# Redesigning a helical minibinder against a YraN family protein

A protein surface that mixes hydrophobic and charged groups poses a double problem: a binder must cover the nonpolar side chains closely without leaving nearby charges stripped of water and unpaired. The site studied here, a stretch of strands and loops on a YraN family protein from Methanomicrobiales archaeon HGW-Methanomicrobiales-4, was such a surface.

Target sequence: MTAGPEYLNRRAAGYIARDLLIKQGFEVVRVAERHSTTRTGFHLIAWNDQSGVIFIRVRGSRIRRTSCSLQEELSLLCAHVLTRRYPGELQYWVRDGDTWTRYRIYAGGAVRIPEAGSDIR

Starting binder, 94 residues: HELTEEEKKQIQLRALEAELADMLESRKEKKILLDRFLRSLKRRLREAKASGASKGKIRAAADAVEEATEMIAEYFQMMDRDIAEVRRQIRALQ

Here is the predicted structure of the unmutated complex.
Amino acid sequence: MTAGPEYLNRRAAGYIARDLLIKQGFEVVRVAERHSTTRTGFHLIAWNDQSGVIFIRVRGSRIRRTSCSLQEELSLLCAHVLTRRYPGELQYWVRDGDTWTRYRIYAGGAVRIPEAGSDIR
Amino acid sequence: HELTEEEKKQIQLRALEAELADMLESRKEKKILLDRFLRSLKRRLREAKASGASKGKIRAAADAVEEATEMIAEYFQMMDRDIAEVRRQIRALQ
Repeated sequence: MTAGPEYLNRRAAGYIARDLLIKQGFEVVRVAERHSTTRTGFHLIAWNDQSGVIFIRVRGSRIRRTSCSLQEELSLLCAHVLTRRYPGELQYWVRDGDTWTRYRIYAGGAVRIPEAGSDIR
Repeated sequence: HELTEEEKKQIQLRALEAELADMLESRKEKKILLDRFLRSLKRRLREAKASGASKGKIRAAADAVEEATEMIAEYFQMMDRDIAEVRRQIRALQ
């Protein structure tokens, strides 16, 4: 029932990300995960008729101790894409305070998506 | 003042039952949303065929439907395993 700080942080960031995407015109489903079963590689599916499909893994605000570093998680996501095709683009959204750093994940690595700015605040 | 073992058990049982109810509600909501997602991909495939899109574009749209179908099935399999585990925990307390 009660989960650790890392999970709660990520869950909160996930709801914020969902709301931002809805405001941008996406339909969104948050795929729930239990503390011990984070095996999907993503937390949100967002889609619309114009932009296609985005799969998003969310990392919550930094806490003093985490189970996996940012660099480790990026590497795992790139490896994940090598072994599993997604019917859309995989992105990794990292929240820090009220800001987001976003990455596009592909088999050869991760590319930071430039800040659009206004909609993430 | 001090909780008995039976009272502790009943508190845990009620918590697990609430968790199960939440999981089943979530499952219903996710089914609706993921069916909608899959329908949107199927619509894109139909539109690509109707508009005379290239063979490559039609193939990509068809692959997306197939991949999403598999992914959604896996997601519900995992969710159903979690639900079964909570049901087992409830049974163990009864």

All structures and outcomes below came from computer prediction, and none was measured in an experiment.

In the starting model, binder helix 1 laid Leu33 and Leu34 against target Val29, and Phe37 against target Ile45, Trp47 and Val53. Helix 2 brought Met71 to target Phe42, Phe55 and Tyr86, while its acidic residues paired with target Arg84 and Arg85. Each step altered the binder and was compared with the working design, the best one up to that point.

## Step 1: Glu19Asp/Met23Trp/Glu67Lys/Met71Ile

Predicted binding was stronger, and this variant became the working design. Met23 in helix 1 had only grazed target Arg34, whereas the broad ring of Trp23 covered Arg34 and His35. Asp19 preserved a salt bridge to the same arginine. In helix 2, Ile71 kept target Phe42 and Phe55 and traded Tyr86 for Pro87, while Lys67 gave up a salt bridge to target Arg85. The credit could not be assigned to any one change.

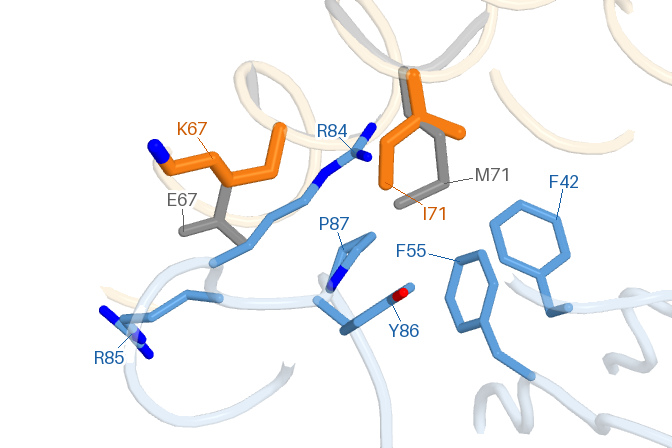
Met71Ile and Glu67Lys near target Phe42, Phe55 and Arg84 to Pro87, with old side chains gray, new ones orange and target residues blue. The close-ups each come from a single predicted structure, whose polar contacts are dashed; only those that persist from model to model count as bonds in the text.

## Step 2: Met79Trp

Computed binding went down. Trp79 in helix 2 reached target Ala32 and His35, where methionine had scarcely made contact, and binder Asp82 gained polar partners. However, binder Asp19, Arg36 and Ala64 lost contacts with target Arg34, Trp47 and Pro87, respectively. Accommodating the ring may have disturbed the wider fit.

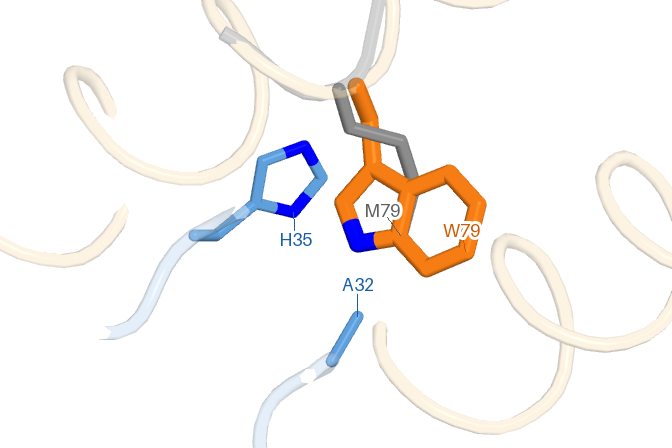
Met79Trp beside target Ala32 and His35.

## Step 3: Leu34Ile

The modelled interface deteriorated sharply. Both isomers touched target Val29, and the only contact lost lay between binder Ile71 and target Pro87, too little to explain the drop. Isoleucine branches closer to the backbone, which may have suited this position in helix 1 poorly.

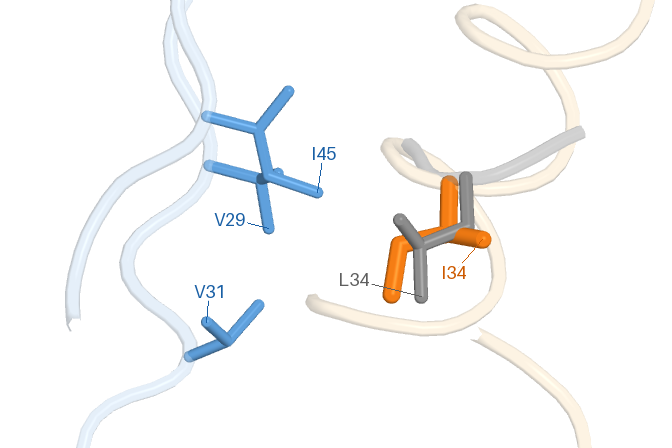
Leu34Ile with target Val29, Val31 and Ile45.

## Step 4: Ile71Thr

Predicted binding was much weaker. Isoleucine had spanned target Phe42, Phe55 and Pro87, but threonine reached only Phe42. Binder Lys67 also ended up near the like charge of target Arg85. A smaller, polar side chain probably left this hydrophobic patch underfilled.

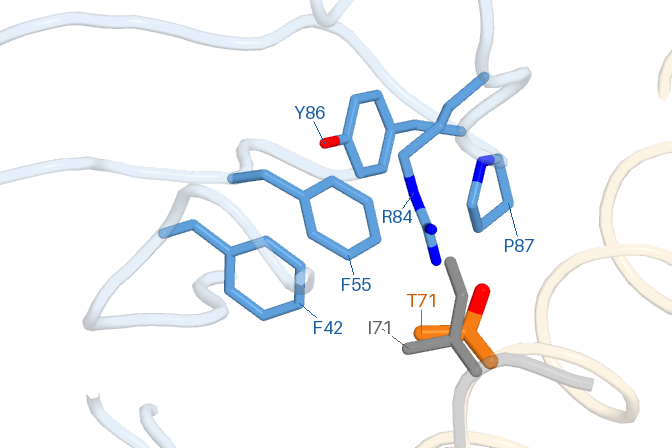
Ile71Thr among target Phe42, Phe55, Arg84, Tyr86 and Pro87.

## Step 5: Phe37Met/Ala68Thr/Glu74Arg/Tyr75Phe

Computed binding fell steeply, and the binder could not be placed reliably. Phe37 had nestled among target Ile45, Trp47, Val53 and Phe55, and Glu74 had paired with target Arg84. Losing the ring and reversing the charge were both plausible causes.

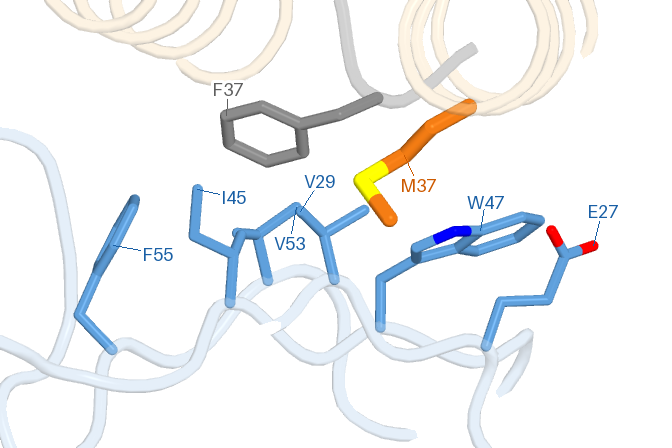
Phe37Met near target Val29, Ile45, Trp47, Val53 and Phe55.

## Step 6: Asp22Glu/Ala64Asp/Lys67Leu

The modelled interface improved, and these changes were carried forward. Lys67 had touched target Pro87; leucine lay against Arg85 as well. An arginine has a hydrocarbon stem that leucine can cover without charge repulsion, which may have helped, though this change was not tested alone. Asp64 kept alanine's contact with target Pro87, position 22 had no lasting partner before or after, and binder Asp19 lost its salt bridge.

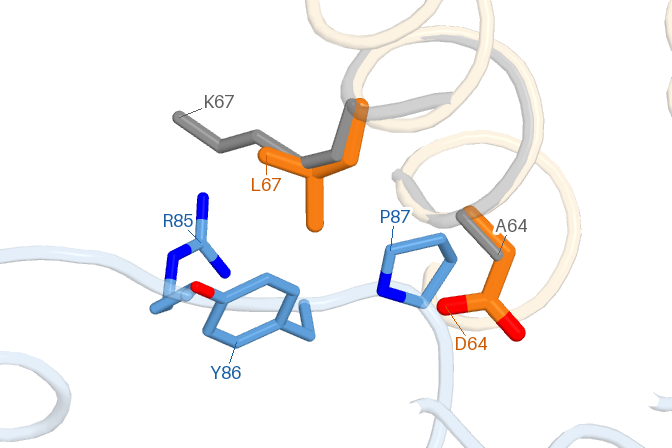
Lys67Leu and Ala64Asp beside target Arg85, Tyr86 and Pro87.

## Step 7: Arg14Ala/Arg36Lys/Glu74Gln/Tyr75Phe

Predicted binding was essentially unchanged, so the working design stayed. Position 14 had no stable contact either way. Lys36 kept the salt bridge to target Glu27 but lost Trp47, and Phe75 still met target Val31. Gln74 gave up the bridge to target Arg84, perhaps offset by a new one between binder Asp64 and target Arg85.

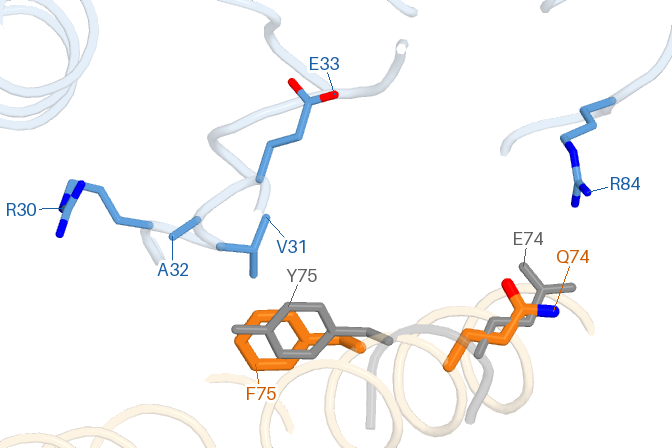
Tyr75Phe and Glu74Gln with target Arg30 to Glu33 and Arg84.

## Step 8: Phe37Tyr

With this single change, computed binding dropped heavily and no dependable pose remained. Tyrosine adds only a hydroxyl to the ring that had sat among target Ile45, Trp47, Val53 and Phe55. That pocket probably lacked either the room or a hydrogen-bonding partner for it.

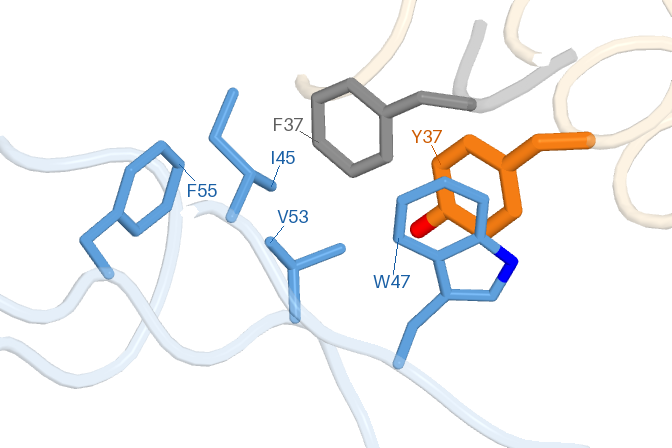
Phe37Tyr with target Ile45, Trp47, Val53 and Phe55.

## Step 9: Arg36Ala/Arg44Met/Ala68His/Tyr75His

The modelled interface deteriorated greatly, leaving the binder's position uncertain. Arg36 had engaged target Glu27 and Trp47, and Arg44 had hydrogen-bonded to the backbone of target Asn48. Neither replacement side chain could make those polar bonds. Histidines also arrived near target Pro87 and Val31, so the cause remained unresolved.

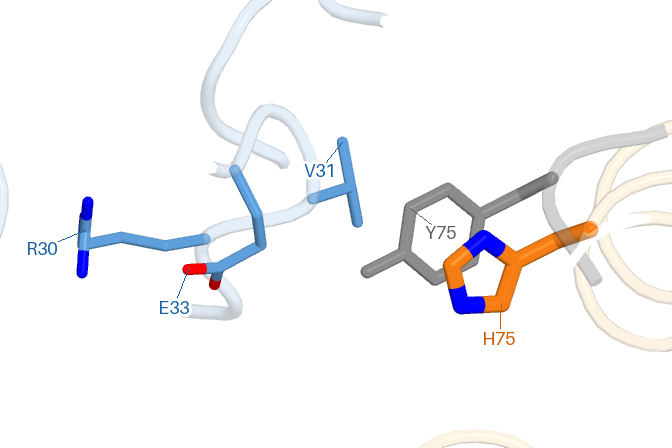
Tyr75His, laid onto the earlier design's pose, near target Arg30, Val31 and Glu33.

## Step 10: Arg36Phe/Asp64Ser/Glu74Ala

Predicted binding was far weaker, and the binder shifted. Phe36 retained contact with target Trp47 but could not pair with Glu27. Ala74 lost the bridge to target Arg84, and Ser64 only skimmed target Pro87. Shedding charge pairs on both helices may have let the binder slide, and its Leu34 left target Val29.

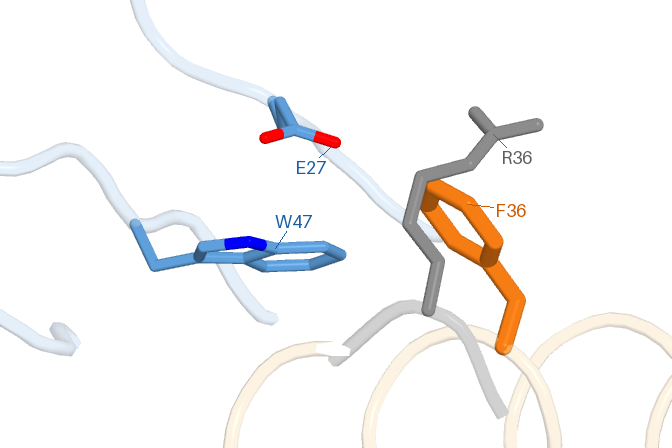
Arg36Phe beside target Glu27 and Trp47.

## Step 11: Leu34Phe/Phe37Asn/Leu41Glu/Leu67Met

Computed binding went down markedly, and the binder adopted a different pose. Phe34 and Asn37 left the target's strands for its N-terminal residues, including Ala3, Tyr7 and Leu8. Glu41 paired with target Arg65, and Met67 left target Arg85 and Pro87. Making the hydrophobic face polar probably removed its fit to the original site.

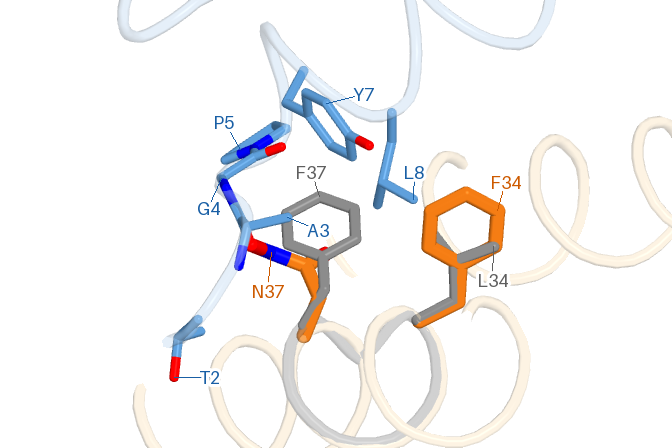
Phe37Asn and Leu34Phe near target Thr2 to Pro5, Tyr7 and Leu8, with the old binder laid onto the new pose.

## Step 12: Asp82Tyr

Predicted binding was stronger, and Tyr82 joined the working design. Aspartate at this helix 2 position had hardly reached target His35. Tyrosine rested against that residue and hydrogen-bonded to its backbone, suggesting that a long ring with a polar tip suited this loop. Binder Asp19 also regained target Arg34, and Trp23 contacted target Glu33.

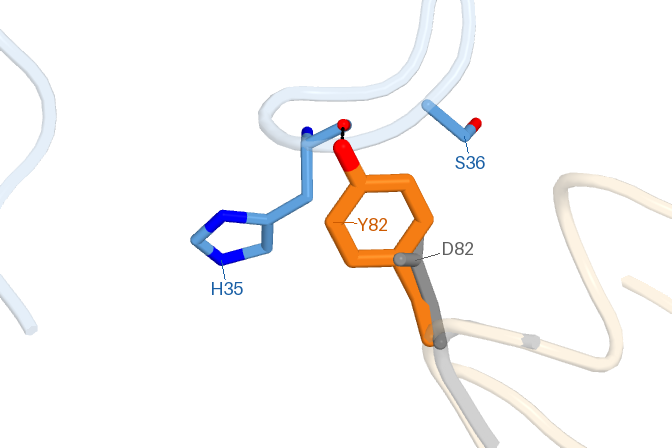
Asp82Tyr beside target His35 and Ser36.

## Step 13: Lys30Asp/Leu33Thr/Phe37Asn/Ile71Trp

The modelled interface deteriorated severely, with no trustworthy placement. Lys30 had bonded to the backbone of target Arg30, and Leu33 had covered target Val29. Their replacements were shorter, Asn37 brought polarity to the hydrophobic pocket, and Trp71 may have crowded target Phe42 and Phe55. Any of these could have contributed.

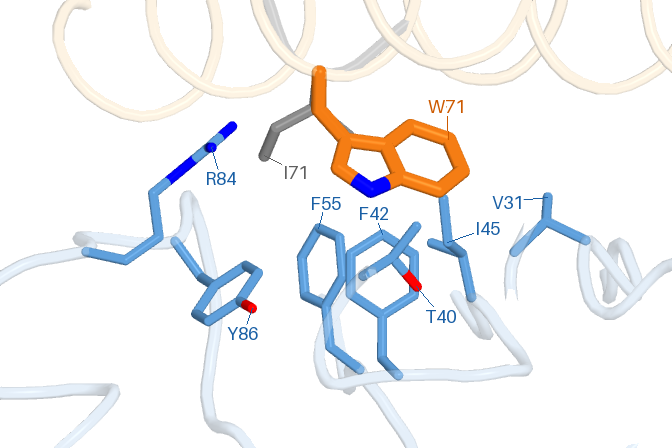
Ile71Trp, laid onto the earlier design's pose, near target Phe42, Ile45, Phe55 and Tyr86.

## Step 14: Tyr75Met

Computed binding went down. Methionine kept the contact with target Val31 but could not reproduce tyrosine's hydrogen bond to target Glu33. Binder Trp23, Ile71 and Tyr82 also lost contacts, so the flexible side chain may have supported the surrounding interface less well.

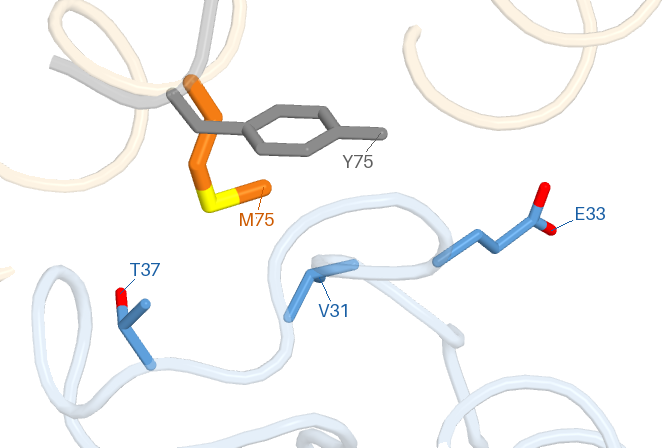
Tyr75Met with target Val31, Glu33 and Thr37.

## Step 15: Asp64Ala/Tyr75Leu/Tyr82Asp

Predicted binding held about level, and the variant was not kept. Ala64 still touched target Pro87, and Leu75 kept target Val31 without the Glu33 hydrogen bond. Asp82 bonded to target Arg34 and His35, while binder Met78 and Met79 settled against His35. These gains perhaps compensated for losing the tyrosines.

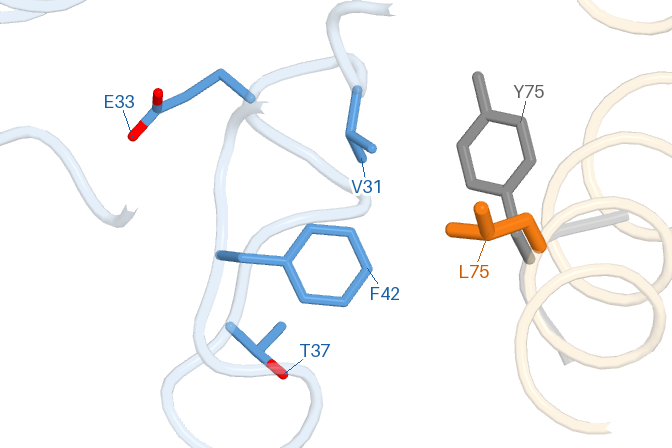
Tyr75Leu near target Val31, Glu33, Thr37 and Phe42.

## Step 16: Trp23Thr/Arg44Lys/Met78Gly

The modelled interface was no better or worse, and the working design stood. Thr23 met target His35 in place of Glu33, Lys44 lost the backbone bond to target Asn48, and Gly78 made only faint contact. New interactions of binder Glu74 with target Arg39, and of Met79 with target His35, may have balanced the losses.

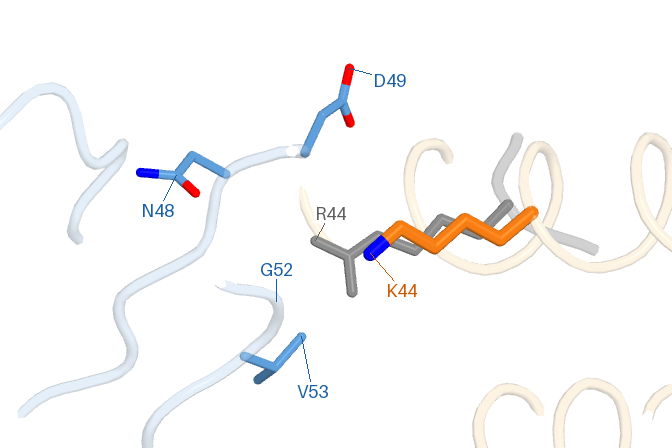
Arg44Lys beside target Asn48, Asp49, Gly52 and Val53.

## Step 17: Asp63Tyr/Asp64Gln/Ile71Met/Glu74Asp

Computed binding declined substantially. Tyr63 replaced a salt bridge to target Arg85 with packing, and the shorter Asp74 no longer reached target Arg84. Met71 lost target Tyr86, while Gln64 added a backbone hydrogen bond to target Pro87. Weaker charge pairing along this loop was a plausible, though untested, explanation.

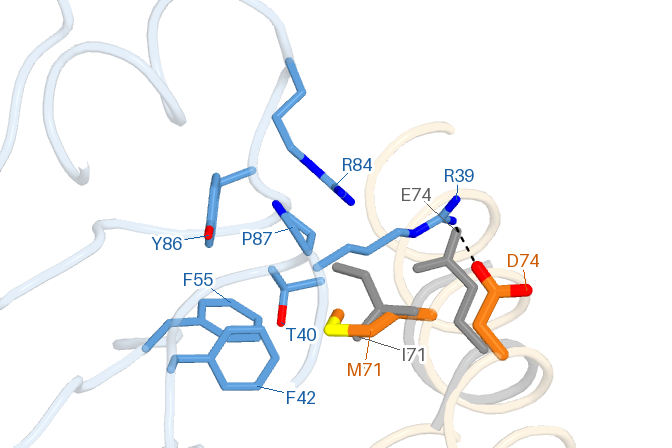
Ile71Met and Glu74Asp near target Phe42, Phe55, Arg84, Tyr86 and Pro87.

## Step 18: Leu34Ala/Leu67Ala/Glu74Gln/Tyr75Gln

Predicted binding was much weaker, and no clear pose emerged. The leucines had covered target Val29 and Arg85 to Pro87, and Tyr75 had covered target Val31. Because Gln74 had been tolerated in step 7, the loss of hydrophobic bulk seemed the likelier cause.

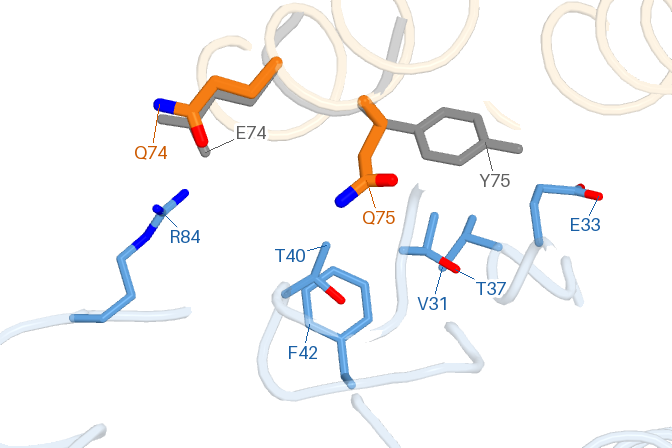
Tyr75Gln and Glu74Gln, laid onto the earlier design's pose, near target Val31, Glu33, Phe42 and Arg84.

## Step 19: Ala68Arg/Glu74Ser/Tyr75Glu/Met79Arg

The modelled interface deteriorated drastically, and the binder's placement became unreliable. Glu75 put an acid where tyrosine had met target Val31 and the acidic Glu33, while Ser74 removed the partner of target Arg84. Arginines replaced residues that had lightly brushed target Pro87 and Glu33. Mismatched charge was a possible cause.

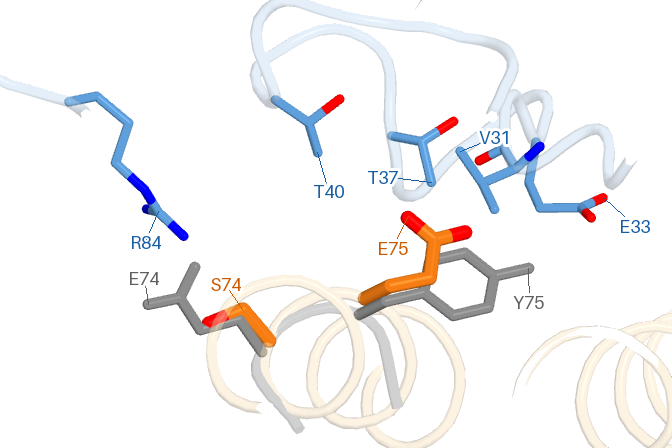
Tyr75Glu and Glu74Ser, laid onto the earlier design's pose, near target Val31, Glu33, Thr40 and Arg84.

## The resulting design

The best design came from step 12 and carried Glu19Asp/Asp22Glu/Met23Trp/Ala64Asp/Lys67Leu/Met71Ile/Asp82Tyr. Its interface was modelled with confidence, and its predicted binding was far stronger than at the start.

Final binder: HELTEEEKKQIQLRALEADLAEWLESRKEKKILLDRFLRSLKRRLREAKASGASKGKIRAAADDVELATEIIAEYFQMMDRYIAEVRRQIRALQ

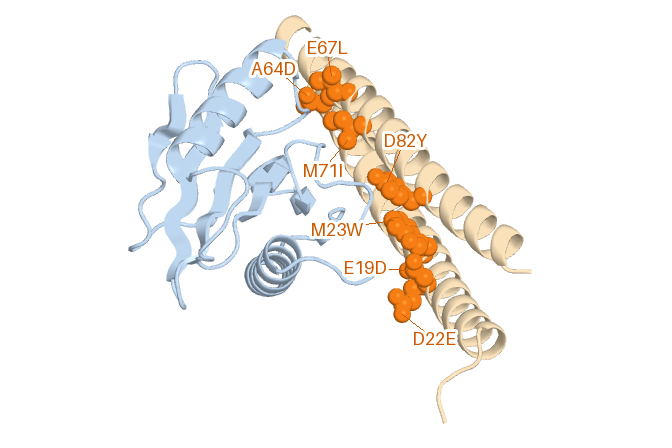
The whole final complex, with the target pale blue, the binder pale orange and side chains that differ from the start as orange spheres.

## What this target asked of a binder

The predictions favored a closely fitted hydrophobic center: binder Phe37 among target Ile45, Trp47, Val53 and Phe55, Leu34 beside Leu33 on target Val29, and Ile71 across target Phe42, Phe55 and Pro87. Even the modest substitutions Phe37Tyr, Leu34Ile and Ile71Thr were each heavily penalized.

Around that center, they favored binder Leu67 along target Arg85 to Pro87, Tyr75 over target Val31 and Tyr82 against target His35, although other residues at 75 and 82 were tolerated in combination. With less certainty, they favored a positive side chain at binder position 36 for target Glu27, and acids at 63 and 74 for target Arg85 and Arg84.

The models argued against polar groups in the hydrophobic center, tryptophan at binder position 79, and removing several salt bridges at once.